Q: The target is a thioredoxin family protein from Succinivibrionaceae.

Target sequence: MSLAINSAADFEREVLGATGQVFAFFTAKWCPYCRIQVPRIEELASKLNFTLDMVDVDAAAGVDDRYDVQTIPSLLVFKEGKLCAREMVAYMQPHELEQWVQAQL

Starting minibinder: NPRLTPEDVERLIAAEPSERVRDALFSLLQALDPSFSIEDRMRIIFNQLRKLRKFPPAARRRLRRLFREAARQAAAQ

In silico complex, binder last:
């Protein structure tokens, strides 16, 4: 249910070019807290039926810099291609992550 | 002995008014977590050091000093 974003061009097309709401999850293969949070956010995307795009910060070079993302994993919410909300989610418990996501829907 | 602890970083985060600096301090907190491999901690540190160029000079100097200390501690482990 998640879409992989592996280039800045993918990000432009799938996140900025999307109609509706997109949750962009910033991640990397080397990121330990991402390994914890990925299954949680993927489960929430299925349960709550929202669009989830997985942005690999190494493959999509420069996108994290464009949005000033310092810590991963971070979750950025776009609506009609505009950034509406953001949060560093590395230390969230499952219920905190769900509450934050629900507040954006 | 200026050993930087996770508790020190938590206090810095709690007192920090700048959202951008707080976000960088969260990555510093990750860099000090001993449950992670030295390689992962160094990747976090070098990734953050690369990003510091966009910070105002005072914040850049402060954060660079903290991240260099984290690197020293990781290398001594």
């Amino acid at each position: 249910m998640s879409l992989a974003i592996n280039s800045a061009a993918d990000f432009e097309r799938e996140v900025l070019g999307a109609t509706g709401q997109v949750f962009a999850f910033f991640t990397a293969k080397w990121c330990p807290y991402c390994r914890i949070q990925v299954p949680r956010i993927e489960e929430l995307a299925s349960k709550l039926n929202f669009t989830l795009d997985m942005v690999d910060v190494d493959a999509a070079a420069g996108v994290d810099d464009r949005y000033d993302v310092q810590t991963i994993p971070s979750l950025l919410v776009f609506k009609e291609g505009k950034l509406c909300a953001r949060e560093m989610v590395a230390y969230m418990q499952p219920h905190e992550l769900e509450q934050w996501v629900q507040a954006q829907l | 002995n200026p050993r930087l602890t996770p508790e020190d970083v938590e206090r810095l985060i709690a007192a920090e008014p700048s959202e951008r600096v707080r976000d960088a301090l969260f990555s510093l907190l990750q860099a000090l977590d001993p449950s992670f491999s030295i390689e992962d901690r160094m990747r976090i540190i070098f990734n953050q050091l690369r990003k510091l160029r966009k910070f105002p000079p005072a914040a850049r100097r402060r954060l660079r000093r903290l991240f260099r200390e984290a690197a020293r501690q990781a290398a001594a482990q």

A: All structures and binding effects here are computed predictions, not measurements.

Q: Suppose Lys51His and Lys54Ala are introduced into the binder. What happens to binding?

A: It is predicted to weaken sharply. In helix 3, binder Lys51 forms salt bridges with target Asp64 and Asp65, hydrogen-bonds to the Val69 backbone and rests against Gln70. Binder Lys54 bonds to the target's Asp65 backbone. The candidate has no reliable pose, but losing positive charge beside this acidic patch plausibly hurts.

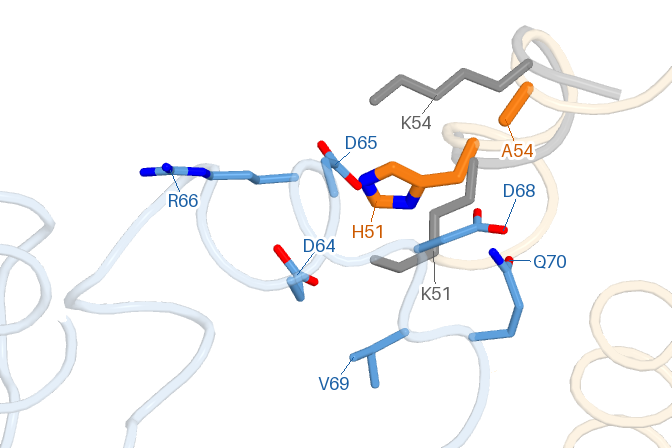
Lys51His and Lys54Ala overlaid on the earlier pose near target Asp64 and Asp65, with old side chains gray, new ones orange and target residues blue. Only one of the repeated predictions is pictured each time, with dashes for its possible hydrogen bonds; the description keeps to bonds found in a majority of the models.

Q: Does Phe26Leu with Arg43Glu gain or lose affinity?

A: It loses much of its predicted affinity. Binder Phe26, in helix 2, lies against target Thr71, Met88 and Tyr91, and binder Arg43 against target Trp30. Leucine may cover less surface, and glutamate may suit an aromatic ring poorly, though no dependable pose shows this.

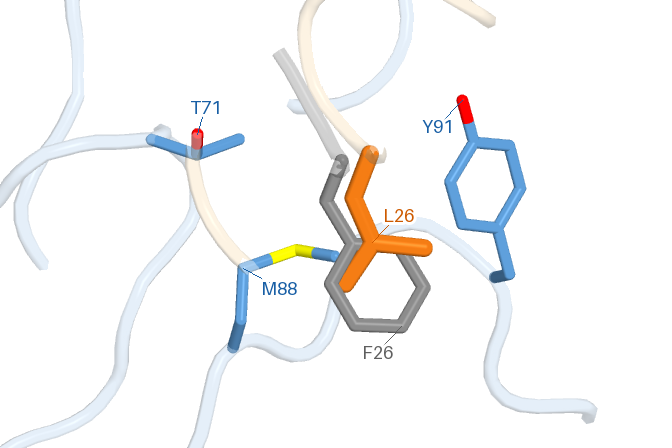
Phe26Leu beside target Thr71, Met88 and Tyr91.

Q: Does binding rise after Phe36Met and Lys51His?

A: No, predicted binding falls steeply, and the placement is uncertain. The binder gives up a loop ring that meets target Pro32 and Tyr33, along with the lysine serving the acidic patch. Either loss could be responsible.

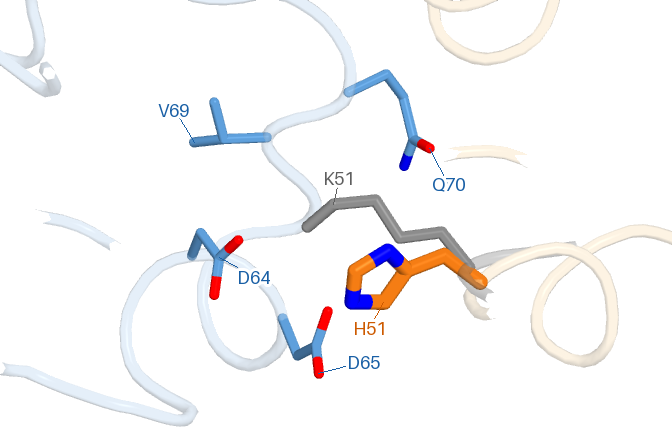
Lys51His overlaid on the earlier pose near target Asp64, Asp65, Val69 and Gln70.

Q: Do Ser27Lys and Phe55Pro push affinity up or down?

A: Far down, in the prediction. The backbone of binder Ser27 bonds to target Thr71, and binder Phe55, in a loop, leans on target Gln70. Lysine might crowd that close approach while proline removes aromatic packing, but no trustworthy pose emerges.

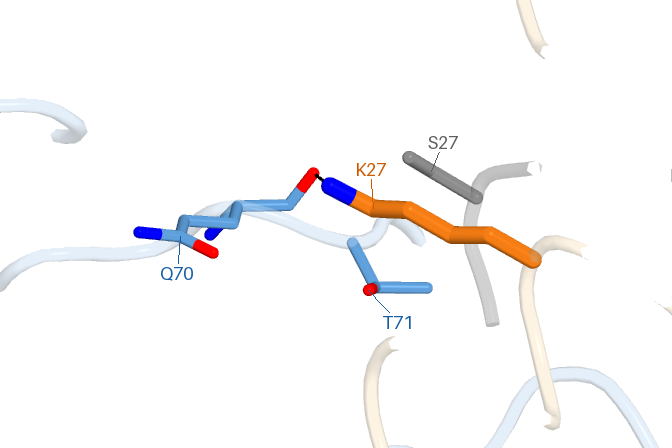
Ser27Lys beside target Gln70 and Thr71.

Q: What is the impact of Ile44Glu, Arg50Pro and Lys51Glu on binding strength?

A: Computed strength decreases greatly, with no settled pose. Binder Ile44 originally touches target Trp30, while binder Arg50 and Lys51 pair with target Asp64 and Asp65. Charge on a hydrophobic contact, proline within a helix and acid facing acid are all plausible liabilities.

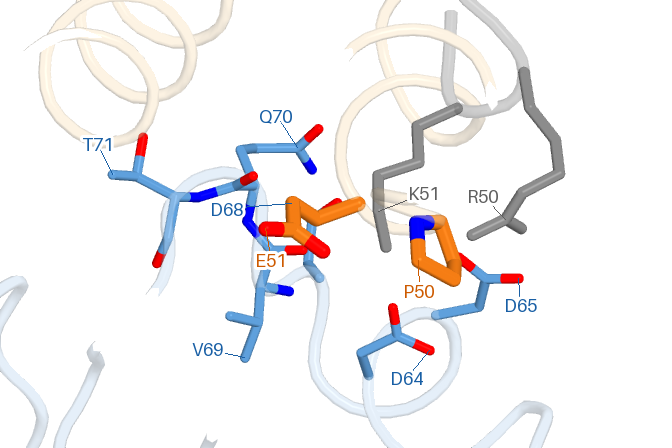
Lys51Glu and Arg50Pro overlaid on the earlier pose near target Asp64 and Asp65.

Q: Suppose the binder takes Arg43Gln and Arg50Lys. What happens?

A: Little change in binding is predicted, so the start remains the best design so far. Binder Gln43 still meets target Trp30, while binder Lys50 loses arginine's salt bridges to target Asp64 and Asp65. Those bridges appear dispensable.

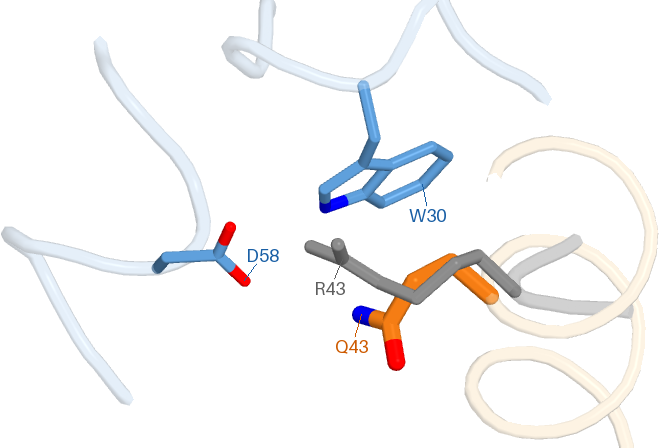
Arg43Gln beside target Trp30 and Asp58.

Q: Does the Gln30Leu and Asp40Leu candidate lose or gain affinity?

A: It loses predicted affinity and cannot be placed reliably. Binder Gln30 touches target Tyr33 and bonds to the Ile72 backbone, while binder Asp40 sits against target Pro32. Leucine side chains cannot hydrogen-bond, which may explain the loss.

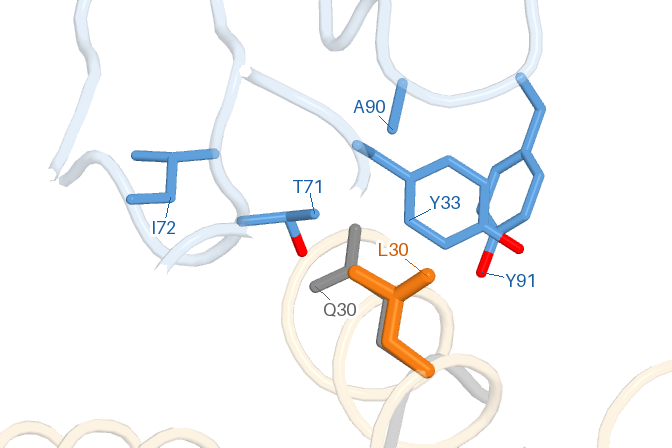
Gln30Leu overlaid on the earlier pose near target Tyr33 and Ile72.

Q: Does binding rise after Phe26Tyr, Asn47His and Gln48Met?

A: Yes, predicted binding rises greatly, making this the best design so far. Binder Tyr26 keeps the contacts with target Thr71, Met88 and Tyr91, binder His47 stays against target Trp30, and binder Met48 trades a hydrogen bond to target Gln70 for packing. Elsewhere, binder Ser27 gains a bond to target Thr71, and binder Asp33 loses its bond to target Tyr33. The histidine ring and flexible methionine may fit more snugly, but no edit can be credited alone.

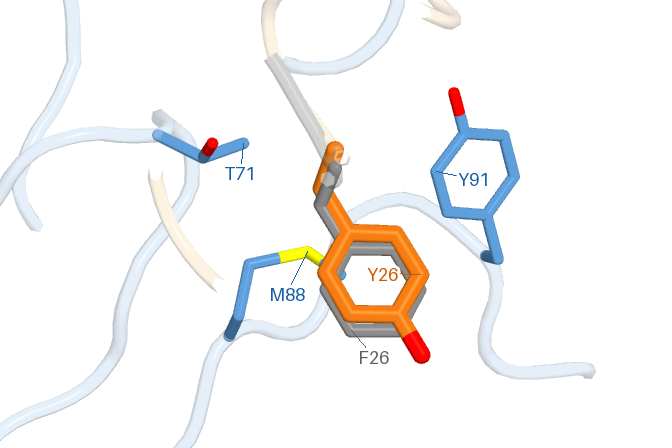
Phe26Tyr beside target Thr71, Met88 and Tyr91.

Q: From that design, do Phe36Met, Arg43Lys and Lys51Gln move affinity up or down?

A: Predicted affinity goes far down, leaving no credible pose. The edits alter residues touching target Pro32, Tyr33, Trp30 and the acidic patch. Neutral glutamine cannot replace the salt bridges of binder Lys51, a likely contributor.

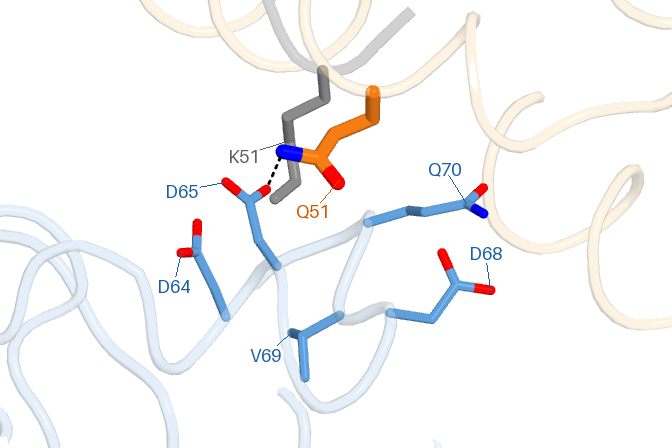
Lys51Gln beside target Asp64, Asp65 and Gln70.

Q: How do Phe36Tyr and Asp40Thr affect binding strength?

A: Modelled strength decreases sharply. Both new residues touch target Pro32, but binder Tyr36 loses target Tyr33, and binder Thr40 lacks the salt bridge to target Arg35 that Asp40 makes in the best design so far. Binder Arg20 also loses packing on target Asp68, and binder Asp23 lets go of target Gln70, suggesting a wider shift.

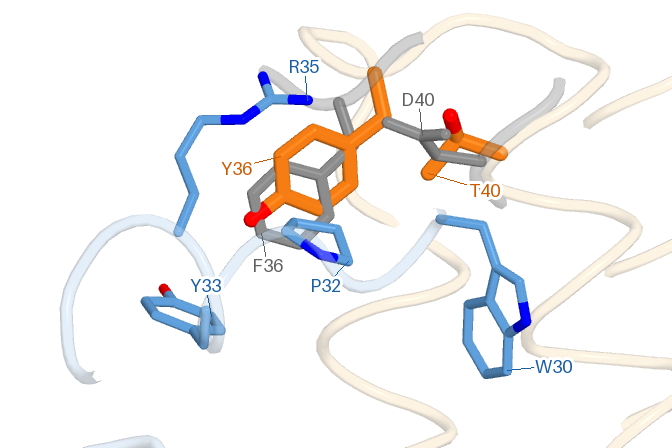
Asp40Thr and Phe36Tyr beside target Pro32, Tyr33 and Arg35.

Q: Suppose Asp23Tyr and Ser27Ala go in. What becomes of binding?

A: It is expected to weaken greatly. Binder Asp23 and Ser27 form a hydrogen-bond network with the target's Gln70 and Thr71 loop. Binder Tyr23 keeps its backbone bond to target Thr71 but reaches toward Glu87 and Met88, while binder Ala27 only grazes target Thr71. Small polar side chains seem to suit this loop better.

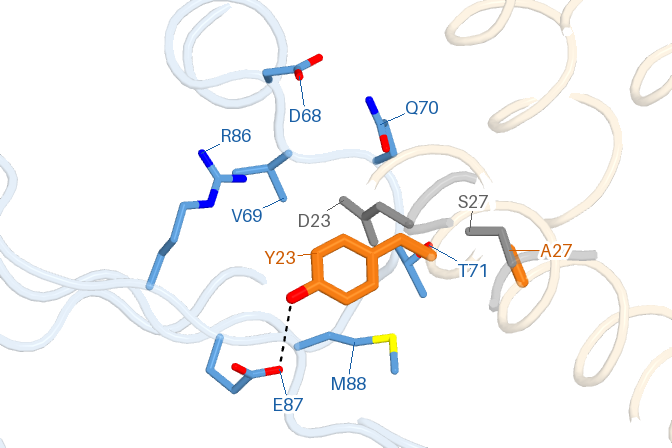
Asp23Tyr and Ser27Ala beside target Gln70, Thr71, Glu87 and Met88.

Q: Is affinity gained or lost with Met42Ile and Lys54Arg?

A: Predicted affinity is gained, and both edits carry forward. Binder position 42, in helix 3, has no lasting target contact either way. Binder Arg54 stays against target Asp65 but lacks the salt bridge lysine makes in the preceding design. The contacts do not explain the gain.

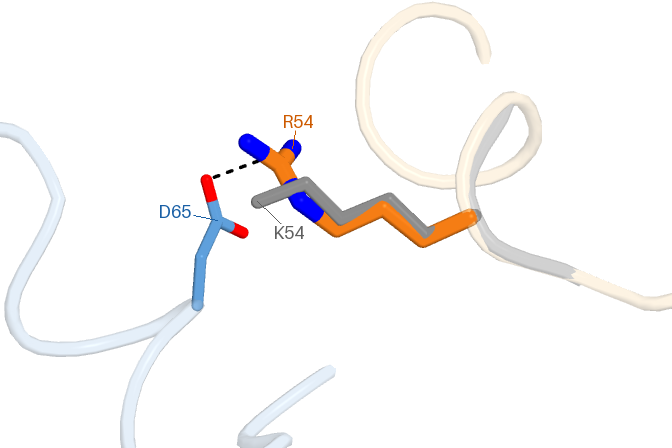
Lys54Arg beside target Asp65.

Q: Does binding rise after Val9Ala and Phe55Tyr?

A: No, it is predicted to fall. Binder position 9, in helix 1, lies off the interface. Binder Tyr55 and His47 gain hydrogen bonds to target Gln70, but binder Asp23 loses its own, and binder Arg20 and Tyr26 lose packing on target Asp68 and Thr71, respectively. The new bonds may not repay the disturbance to helix 2.

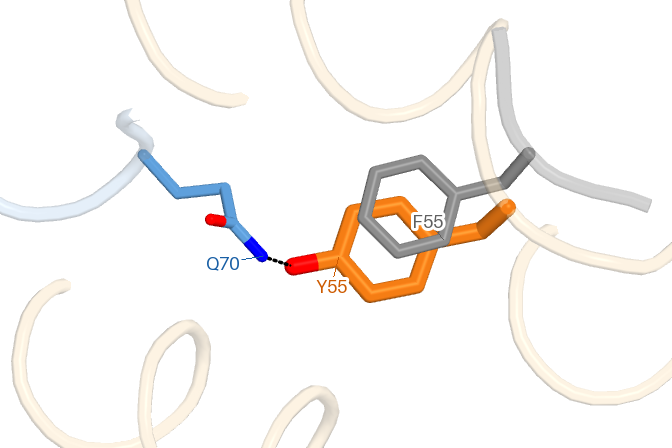
Phe55Tyr beside target Gln70.

Q: Do Phe36Ile, Ile44Arg and Phe55Tyr send affinity up or down?

A: Far down, as modelled. Binder Ile36 and Tyr55 keep the old packing partners. Binder Arg44 retains target Trp30 and bonds to the Ile72 backbone but loses Pro32. Binder Asp23 also loses target Gln70, and binder Tyr26 loses target Thr71. A long, charged side chain may fit poorly on this hydrophobic patch, although its effect is not isolated.

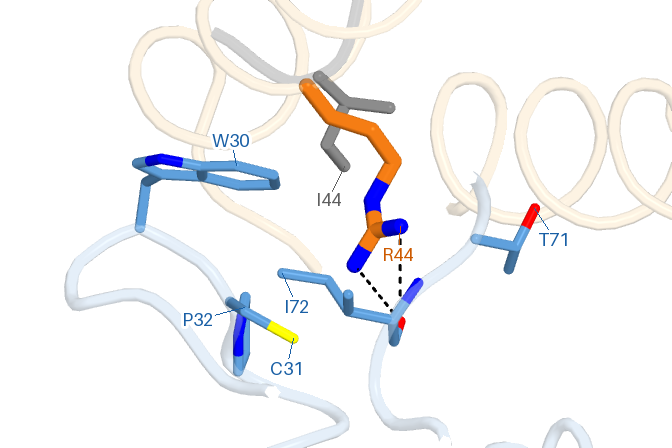
Ile44Arg beside target Trp30, Pro32 and Ile72.

Q: What do Val9Ala and Arg68Glu do to binding strength?

A: Predicted strength increases, and both edits join the best design so far. Neither binder position, in helices 1 and 4, steadily touches the target. Binder Ala24 now meets target Gln70, binder Arg54 bonds to the target's Asp65 backbone, and binder Arg50 loses its salt bridges. The benefit seems indirect, and since Val9Ala also appears in a losing candidate, its role is unclear.

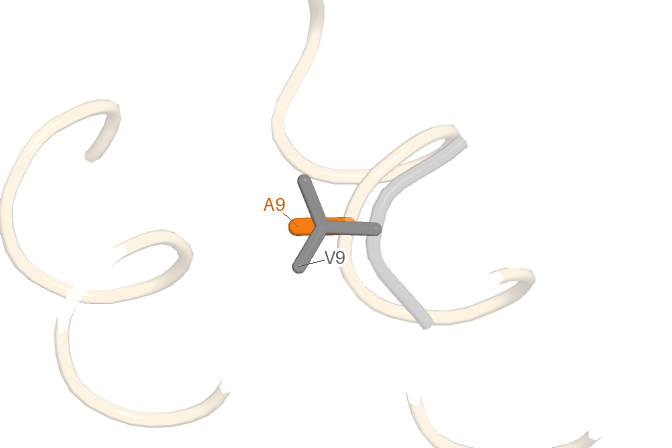
Val9Ala, with no target residue close enough to draw.

Q: Suppose Asp23Tyr, Ile44Leu and Lys51Tyr are introduced. What happens to binding?

A: It is predicted to weaken greatly. Binder Tyr51 bonds to the target's Asp64 and Val69 backbones and packs broadly, but forms no salt bridges. Binder Tyr23 loses much of the bonding to target Gln70 and Thr71, and binder Leu44 loses target Pro32. Added bulk apparently cannot replace well-matched polar contacts.

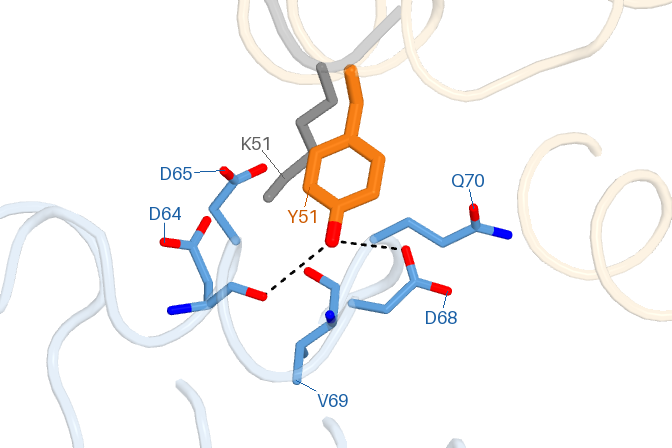
Lys51Tyr beside target Asp64, Asp65, Asp68, Val69 and Gln70.

Q: Which design is best overall?

A: The one carrying Val9Ala, Phe26Tyr, Met42Ile, Asn47His, Gln48Met, Lys54Arg and Arg68Glu. It is predicted to bind far better than the start, with a confidently modelled interface.

Final sequence: NPRLTPEDAERLIAAEPSERVRDALYSLLQALDPSFSIEDRIRIIFHMLRKLRRFPPAARRRLRRLFEEAARQAAAQ

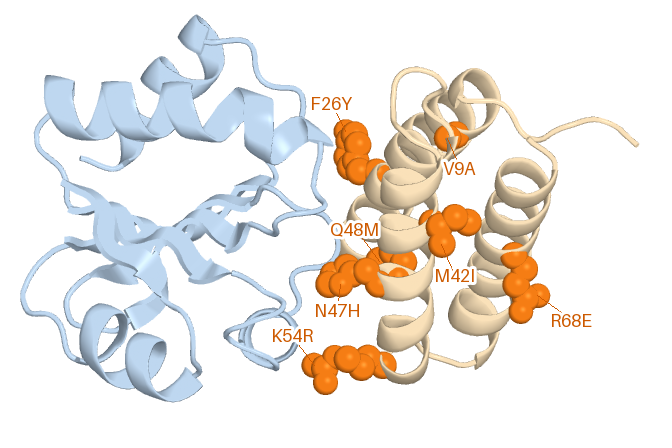
The whole final complex, with the target pale blue, the binder pale orange and side chains that differ from the start as orange spheres.

Q: What does this target want from a binder?

A: The predictions favor small polar residues, binder Asp23 and Ser27, along the target's Gln70 and Thr71 loop, with binder Gln30 bonding to the target's Ile72 backbone. They favor complementary charges: binder Lys51 at target Asp64 and Asp65, binder Arg20 at target Asp68, and binder Asp40 at target Arg35.

For packing, they favor binder Tyr26 against target Met88 and Tyr91, binder Phe36 against target Pro32 and Tyr33, binder Ile44 and His47 against target Trp30, and binder Met48 and Phe55 against target Gln70. The salt bridges of binder Arg50 seem optional.

They disfavor removing the positive charge at binder position 51, placing bulky residues at 23 or 27, adding charge at 44, or replacing Phe36 or Phe55. Because every candidate combines edits, each of these preferences remains an inference.